# Mutating a minibinder against a Deinococcus tetratricopeptide repeat protein

Target, a tetratricopeptide repeat protein from Deinococcus: MKKILMLTAFALAGLAAAQDTSTTTDTTQTTDTTTQDTAPATDMAAPADMSMPATMSASDNYAKAQEFAVQADVAYPVPFYDRTLWKASVDHAYYAAAMEQGNRDYNAYLAQLYTKTQWWINAYNAWSKLTDLNDTEKQWASLSAAKLAYLALQRGDTETARMYVDKGMAWADSASLQAIMKRLP

Starting design, a 93-residue minibinder: MAKKLELTDEELIELAEELIVKLKAEIKAKGMTGGGEIVMFEIEDDDSPIEALIGMPVNKTVIKAVENGDKEKMKKILKAAVERDNEDLELYQ

Predicted starting complex, target first:
Amino acid sequence: MKKILMLTAFALAGLAAAQDTSTTTDTTQTTDTTTQDTAPATDMAAPADMSMPATMSASDNYAKAQEFAVQADVAYPVPFYDRTLWKASVDHAYYAAAMEQGNRDYNAYLAQLYTKTQWWINAYNAWSKLTDLNDTEKQWASLSAAKLAYLALQRGDTETARMYVDKGMAWADSASLQAIMKRLP
Amino acid sequence: MAKKLELTDEELIELAEELIVKLKAEIKAKGMTGGGEIVMFEIEDDDSPIEALIGMPVNKTVIKAVENGDKEKMKKILKAAVERDNEDLELYQ
Repeated sequence: MKKILMLTAFALAGLAAAQDTSTTTDTTQTTDTTTQDTAPATDMAAPADMSMPATMSASDNYAKAQEFAVQADVAYPVPFYDRTLWKASVDHAYYAAAMEQGNRDYNAYLAQLYTKTQWWINAYNAWSKLTDLNDTEKQWASLSAAKLAYLALQRGDTETARMYVDKGMAWADSASLQAIMKRLP
Repeated sequence: MAKKLELTDEELIELAEELIVKLKAEIKAKGMTGGGEIVMFEIEDDDSPIEALIGMPVNKTVIKAVENGDKEKMKKILKAAVERDNEDLELYQ
């Protein structure tokens, strides 16, 4: 008989929701000459220049990532990185961080976005590159490690699973990590 | 070899009903508002091993389904989450 065991519950800081301050204003308002009665797919063709993050500045990419995340959160309540608006948000965040690799805010935002969109290996790698994680960031990073440990365990790779458990425990202990650790030899 | 979790419709609805009960308790205990919370839960059999480890965002759609006891909507949400976990197993081989 299958059953649910609730392991870990926590809040991600709603940073995309706190986006507020910025910046949202400049992009959308001009919009849109297509007059908005149009289906979103048509509008996606119109924002072809918004799909070219390599031609934008790092700060414009960062602002655009935040704008797409707000839209995606409304359109796709189950956030996966390959959904159209979530993918657009991730792509812009990636370019912002790549263009200014020393910018901790961009790198932390990208790590949060990988976590929120459940791109676990990218989340883990992004958190691993950051130093001085605060308590909330440690919990998010540990979640990505727990998921990767579980996936390694399920494919029979106990050495990799133990590595992810050890790293996750170094960030933050959790019931998820404890459950996985008990299944390791 | 990674094992996909295949659930019958009856199993999905039973798990969805259990998930509603457990999420309702967790939402109340933690004061969740749908503002960016995630829960992690395990699907297991009596003797385990872990059959799936599911991360589920607790957004306003999920909270409303839990508050209304909407087992059909929760079944659809759970089915999508299990299918994603199966895709992750294939992706990270």

The site combines the target's extended N-terminal segment, a patch around Pro77 and Phe80, and a helical face bearing Lys147, Tyr150 and Leu151. The binder pairs its first strand with the N-terminal segment and sets its second strand and third helix against the other two regions.

All structures and outcomes here are computed, not measured. Each step mutates the incumbent, the best design so far. Mutated residues belong to the binder, and their contact partners to the target.

1. What follows from changing lysine 22 to leucine and glycine 35 to proline? Lys22, in the first helix, hydrogen-bonds to the backbone of target Ile4, while loop residue Gly35 grazes Leu12.

Prediction: Affinity is about unchanged, and the start remains the incumbent. Leu22 lies against Ile4 and Met6, perhaps trading a hydrogen bond for comparable hydrophobic contact.

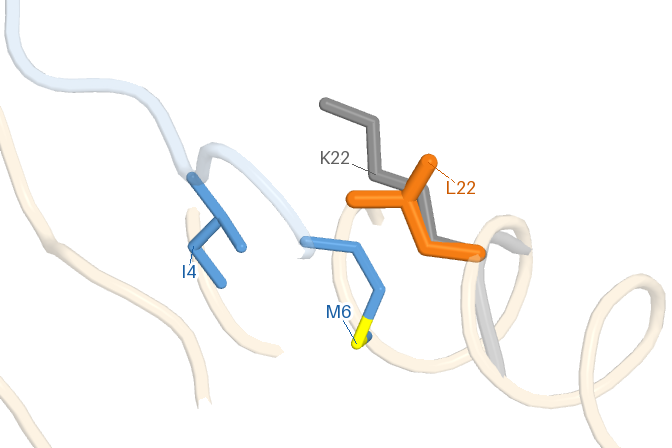
Lysine 22 to leucine near target Ile4 and Met6, with the old side chain gray, the new one orange and target residues blue. Each close-up shows one of several predicted models, with close polar atoms joined by dashes; only those that persist from model to model count as bonds in the text.

2. How do arginine 84 to phenylalanine and tyrosine 92 to valine fare in the third helix? Arg84 meets target Phe80 and Tyr81 and salt-bridges Asp82; Tyr92 contacts Ile121, Leu151 and Arg155.

Prediction: Predicted affinity holds level, so neither is kept. Phe84 finds Arg83 and Gln118, possibly offsetting the contacts that the shorter Val92 gives up.

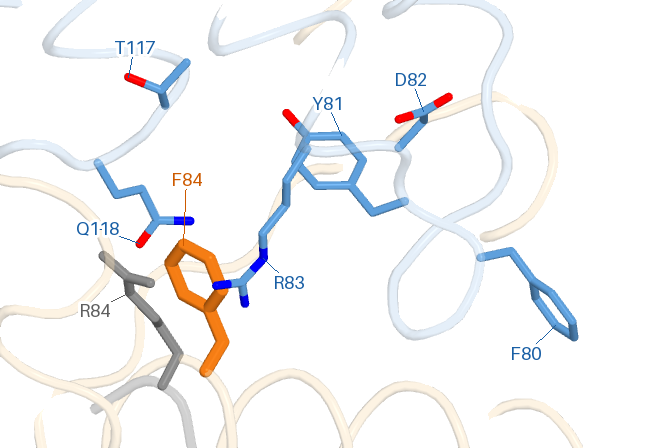
Arginine 84 to phenylalanine, with target Phe80, Asp82, Arg83 and Gln118.

3. What about aspartate 85 to valine and aspartate 88 to tyrosine, in the same helix? Asp85 salt-bridges target Lys147 and hydrogen-bonds to Tyr150; Asp88 rests on Leu151.

Prediction: Predicted affinity falls. Tyr88 adds Gln118 and Trp120, but Val85 only brushes Lys147. Losing this position's hold on Tyr150 may outweigh the gain.

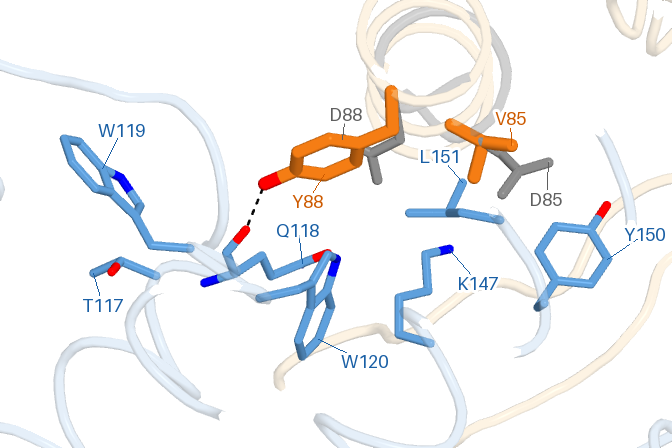
Aspartate 85 to valine and aspartate 88 to tyrosine, with target Trp120, Lys147 and Tyr150.

4. What comes of leucine 15 to aspartate and methionine 40 to tyrosine? Leu15, in the first helix, covers target Lys2 through Ile4. Met40, in the first strand, pairs with the Leu7 and Thr8 backbone and touches Leu143.

Prediction: Little changes in predicted affinity, and the incumbent stays. The binder shifts, Asp15 disengages and Tyr40 keeps only Leu143. The contacts do not explain this tolerance.

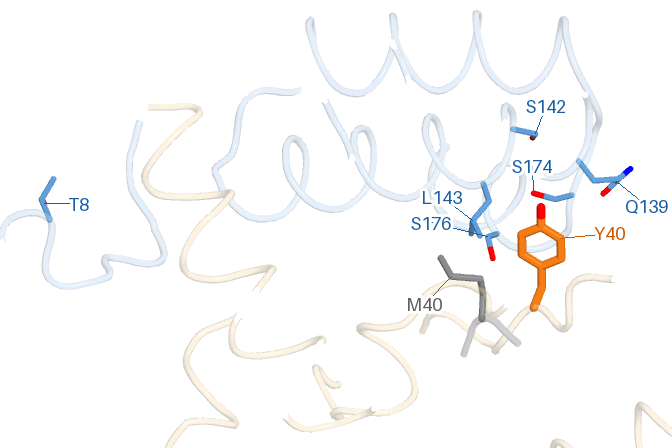
Methionine 40 to tyrosine, with target Thr8 and Leu143.

5. Do lysine 22 to threonine and aspartate 45 to methionine matter? Lys22 bonds to target Ile4, while loop residue Asp45 holds Met1 and salt-bridges Lys2.

Prediction: Predicted affinity stays similar, and both are set aside. Thr22 touches Met6 and Met45 lies along Lys2, so nonpolar contact may substitute for the polar links.

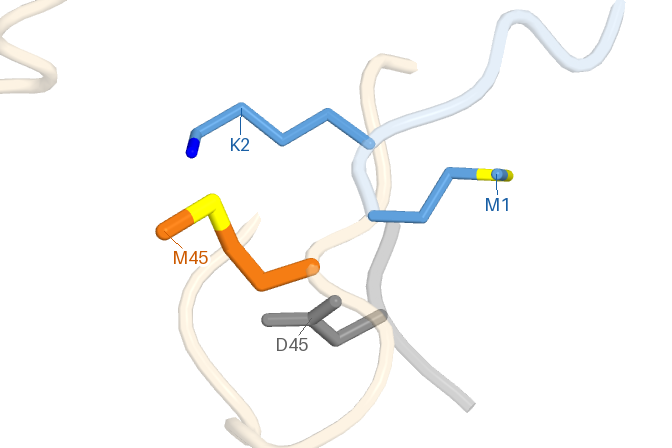
Aspartate 45 to methionine, with target Met1 and Lys2.

6. What is the effect of leucine 5 to glutamate and leucine 53 to proline? Binder Leu5, in a loop, skims target Lys2. Leu53, in the second strand, rests on Tyr150 and hydrogen-bonds through its backbone to Lys147 and Tyr150.

Prediction: Predicted affinity decreases. Glu5 has no lasting partner, and Pro53 loses both bonds. Proline lacks an amide hydrogen and restricts the backbone, which probably disturbs this strand.

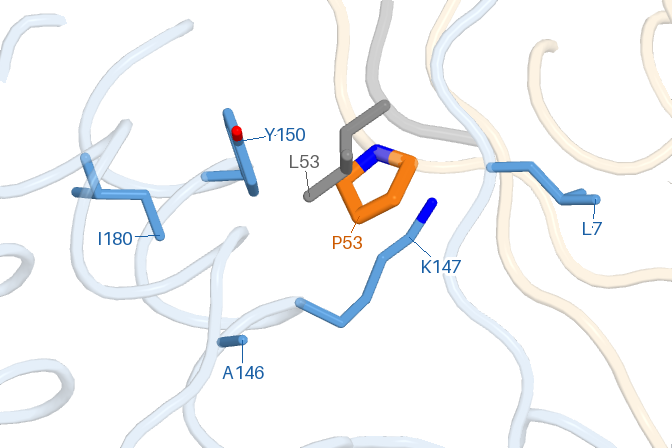
Leucine 53 to proline, with target Lys147 and Tyr150.

7. How about asparagine 59 to isoleucine and leucine 91 to threonine? Loop residue Asn59 hydrogen-bonds to the backbone of target Pro77; Leu91, in the third helix, hardly reaches Tyr81.

Prediction: With predicted affinity much the same, the incumbent stands. Thr91 has no steady contact, while Ile59 sits against Asp73 and Pro77, perhaps compensating for the missing bond.

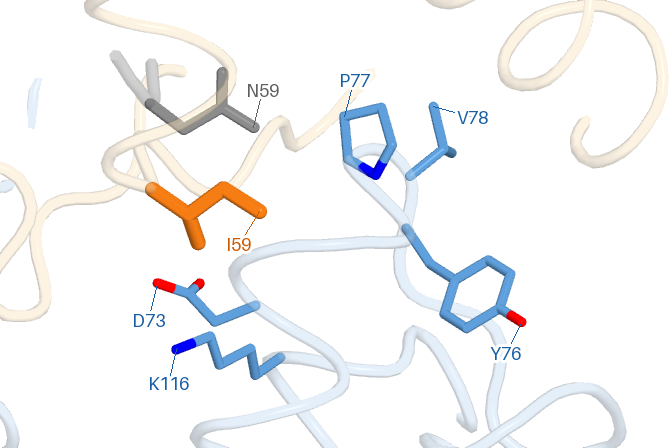
Asparagine 59 to isoleucine, with target Asp73 and Pro77.

8. What do two loop mutations, glycine 36 to leucine and asparagine 59 to tyrosine, bring? Gly36 grazes target Leu12, and Asn59 holds Pro77.

Prediction: Predicted affinity scarcely moves, so neither carries forward. Leu36 reaches Gln112, Lys116 and Trp140, and Tyr59 meets Asp73, Pro79, Trp86 and Lys116. Why the extra contact brings no gain is unclear.

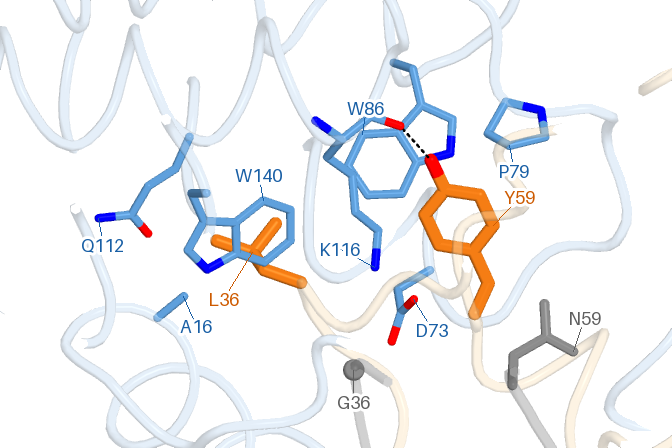
Glycine 36 to leucine and asparagine 59 to tyrosine, with target Trp86, Lys116 and Trp140.

9. Where do isoleucine 43 to serine and leucine 89 to methionine lead? Ile43, in the first strand, leans on target Lys2; Leu89, in the third helix, on Leu151 and Gln154.

Prediction: The pair makes predicted affinity fall. Met89 adds Tyr150, but Ser43 keeps only faint contact, and binder Met40 loses its backbone bond to target Leu7. Serine favors strands less than isoleucine does and may loosen the pairing.

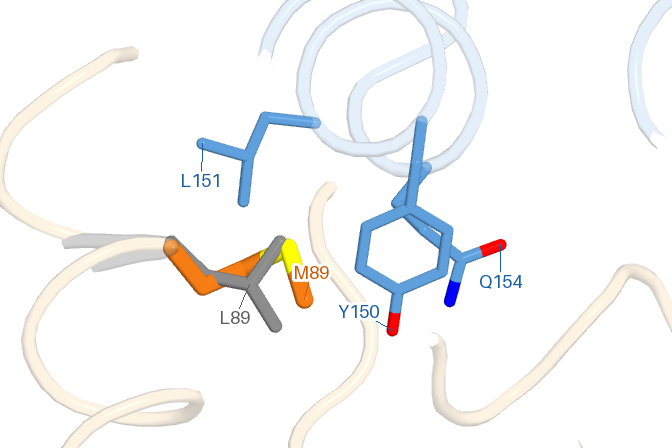
Leucine 89 to methionine, with target Tyr150, Leu151 and Gln154.

10. What happens with glutamate 26 to arginine and phenylalanine 41 to asparagine? Glu26, in the first helix, touches target Ala9; Phe41, in the first strand, covers Ile4 and Met6.

Prediction: Predicted affinity decreases as the binder shifts. Arg26 loses contact, and Asn41 merely skims Ser176. A small polar side chain probably suits the hydrophobic N-terminal residues poorly.

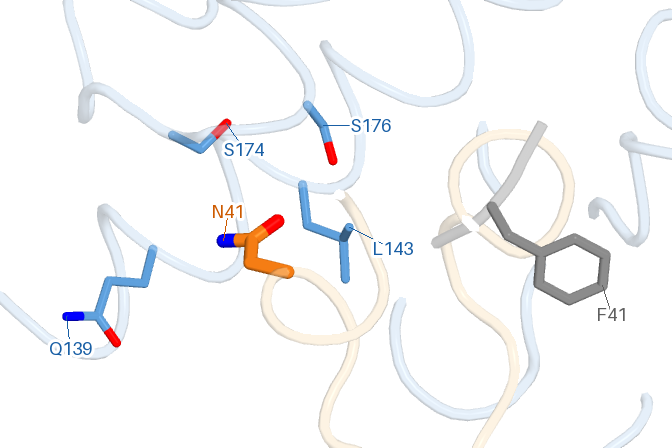
Phenylalanine 41 to asparagine, with target Leu143 and Ser176.

11. How does the design respond to methionine 56 to histidine and aspartate 85 to histidine? Met56, in the second strand, has no steady partner; Asp85 engages target Lys147 and Tyr150.

Prediction: Predicted affinity rises, and both mutations enter the incumbent. His85 lies against Tyr150 and Gln154, while His56 brushes Val78 and Gln118. In the shifted pose, binder Phe41 meets target Leu7 and binder Glu51 salt-bridges Arg183. A polar ring may suit the Tyr150 surface, though neither mutation is tested alone.

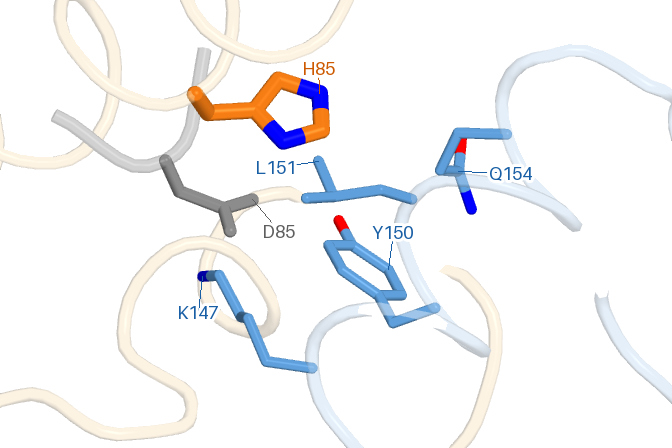
Aspartate 85 to histidine, with target Lys147, Tyr150 and Gln154.

12. What results from leucine 23 to alanine and alanine 52 to leucine? Leu23, in the first helix, now touches target Leu7; the backbone of Ala52, in the second strand, hydrogen-bonds to Lys147.

Prediction: Predicted affinity falls sharply. Ala23 loses contact, the Leu52 backbone bonds to Tyr150 instead, and binder Ile54 leaves Lys147 and Tyr150 as the pose shifts. Lost hydrophobic cover and added bulk on the strand could both contribute.

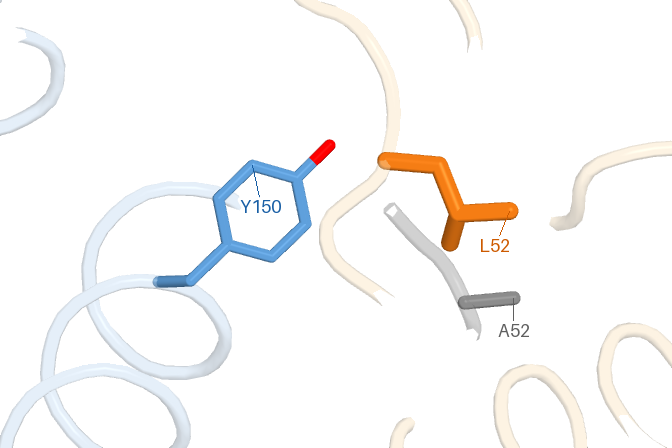
Alanine 52 to leucine, with target Tyr150.

13. And threonine 61 to isoleucine with glutamine 93 to phenylalanine? Thr61, in the second helix, rests on target Pro77; terminal Gln93 grazes Arg155.

Prediction: There is a decrease in predicted affinity. Ile61 adds Val74 and Tyr76, and Phe93 covers Ile121, Leu151 and Arg155. Binder Tyr92, however, loses its Ile121 hydrogen bond and Leu148 contact, suggesting that the neighboring rings compete.

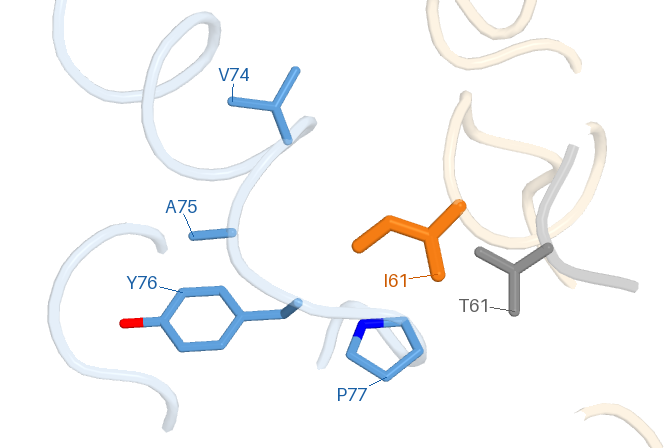
Threonine 61 to isoleucine, with target Val74, Tyr76 and Pro77.

14. What do phenylalanine 41 to isoleucine and arginine 84 to tyrosine do? Phe41 lies on target Leu7; Arg84 touches Phe80 and salt-bridges Asp82, close to the like-charged Arg83.

Prediction: Predicted affinity decreases steeply. Ile41 moves to Ile4, Tyr84 keeps only Phe80, and the shifted second strand loses backbone bonds to Lys147. Since step 2 tolerates an aromatic residue at 84, losing Phe41 is the likelier cause.

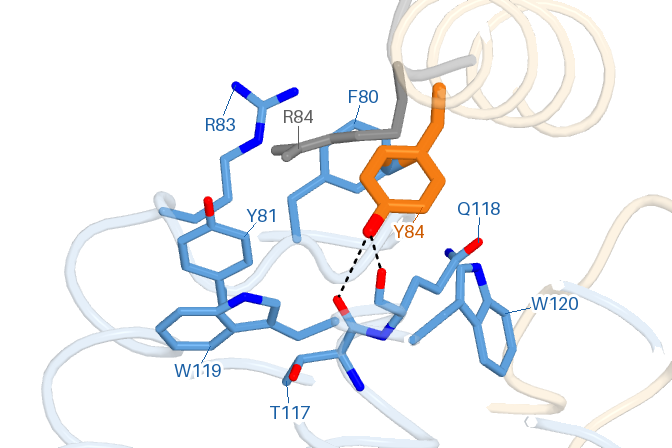
Arginine 84 to tyrosine, with target Phe80 and Arg83.

15. What follows alanine 52 to glycine and glutamate 87 to proline? The Ala52 backbone bonds to target Lys147; Glu87, in the third helix, has no steady partner.

Prediction: Predicted affinity falls a long way, and the binder docks differently. Gly52 detaches, while Pro87 meets Tyr109 and Gln112. A more flexible strand or a proline-distorted helix could be responsible.

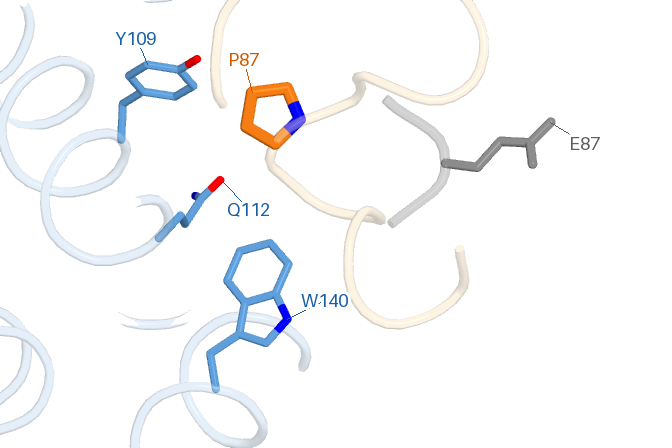
Glutamate 87 to proline, with target Tyr109, Gln112 and Trp140.

16. How do lysine 60 to proline and arginine 84 to glutamine compare with the incumbent? Lys60, in the second helix, skims target Thr23; Arg84 engages Phe80 and Asp82.

Prediction: Here predicted affinity decreases. Pro60 has no steady contact, Gln84 retains Phe80 without the salt bridge, and binder Phe41 slips off target Leu7. The shift in pose may matter more than the bridge, which step 2 loses without net cost.

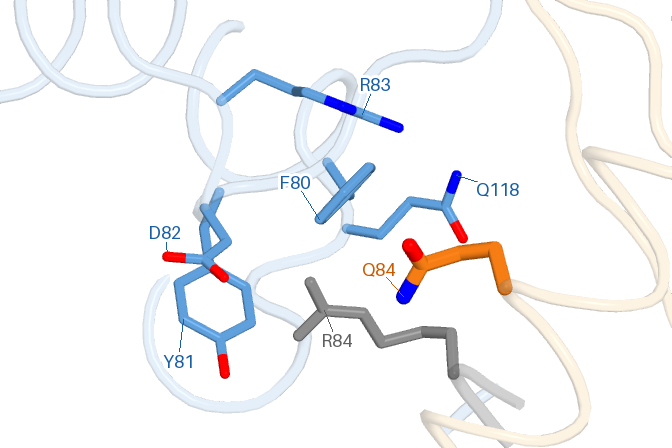
Arginine 84 to glutamine, with target Phe80, Asp82 and Arg83.

17. What about glutamate 51 to proline and glycine 55 to alanine? Loop residue Glu51 touches target Tyr150 and salt-bridges Arg183; Gly55, in the second strand, grazes Gln118, Trp120 and Leu143.

Prediction: Predicted affinity increases, and both are kept. The pose shifts, with Pro51 against Arg183 and Ala55 against Trp120, their backbones hydrogen-bonding to Tyr150 and Gln118 respectively. Both substitutions restrict backbone motion, which may help, but their contributions cannot be separated.

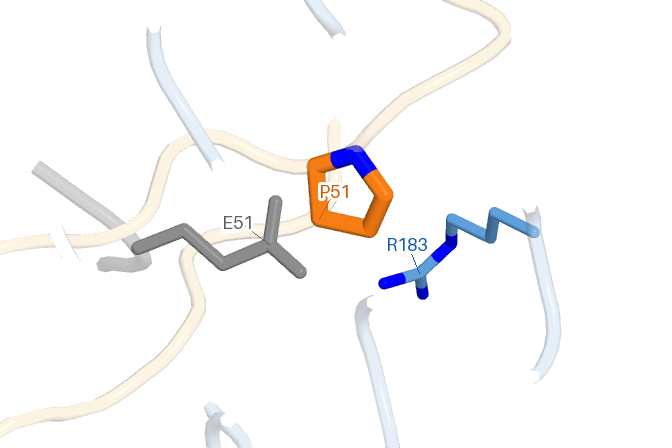
Glutamate 51 to proline, with target Arg183.

The best design combines steps 11 and 17, carrying Pro51, Ala55, His56 and His85. Its predicted affinity is far above that of the start, and its interface is confidently modelled.

Final design: MAKKLELTDEELIELAEELIVKLKAEIKAKGMTGGGEIVMFEIEDDDSPIPALIAHPVNKTVIKAVENGDKEKMKKILKAAVERHNEDLELYQ

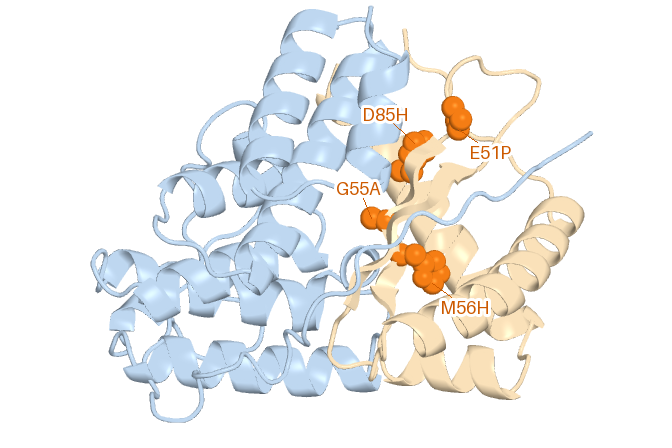
The final complex, with the target pale blue, the binder pale orange and side chains that differ from the start as orange spheres.

What does this target want from a binder? Because the mutations come in pairs, preferences at single positions are inferences. Along the target's N-terminal segment, the predictions favor backbone pairing through binder Met40 and Glu42, an aromatic Phe41 and a strand-forming Ile43. Around target Lys147 and Tyr150, they favor binder Pro51, Ala52, the backbone bonds of Leu53 and a polar ring at 85. Binder Ala55 supplies a small side chain against target Trp120, and binder Tyr92 a ring against Ile121 and Leu151, although valine there is tolerated alongside Phe84.

The predictions disfavor variants that replace binder Phe41 with asparagine or isoleucine, change Ala52 to leucine or glycine, or put proline at 53, 60 or 87, within strands and helices. Added bulk at loop positions 36 and 59 brings more contact but no predicted gain.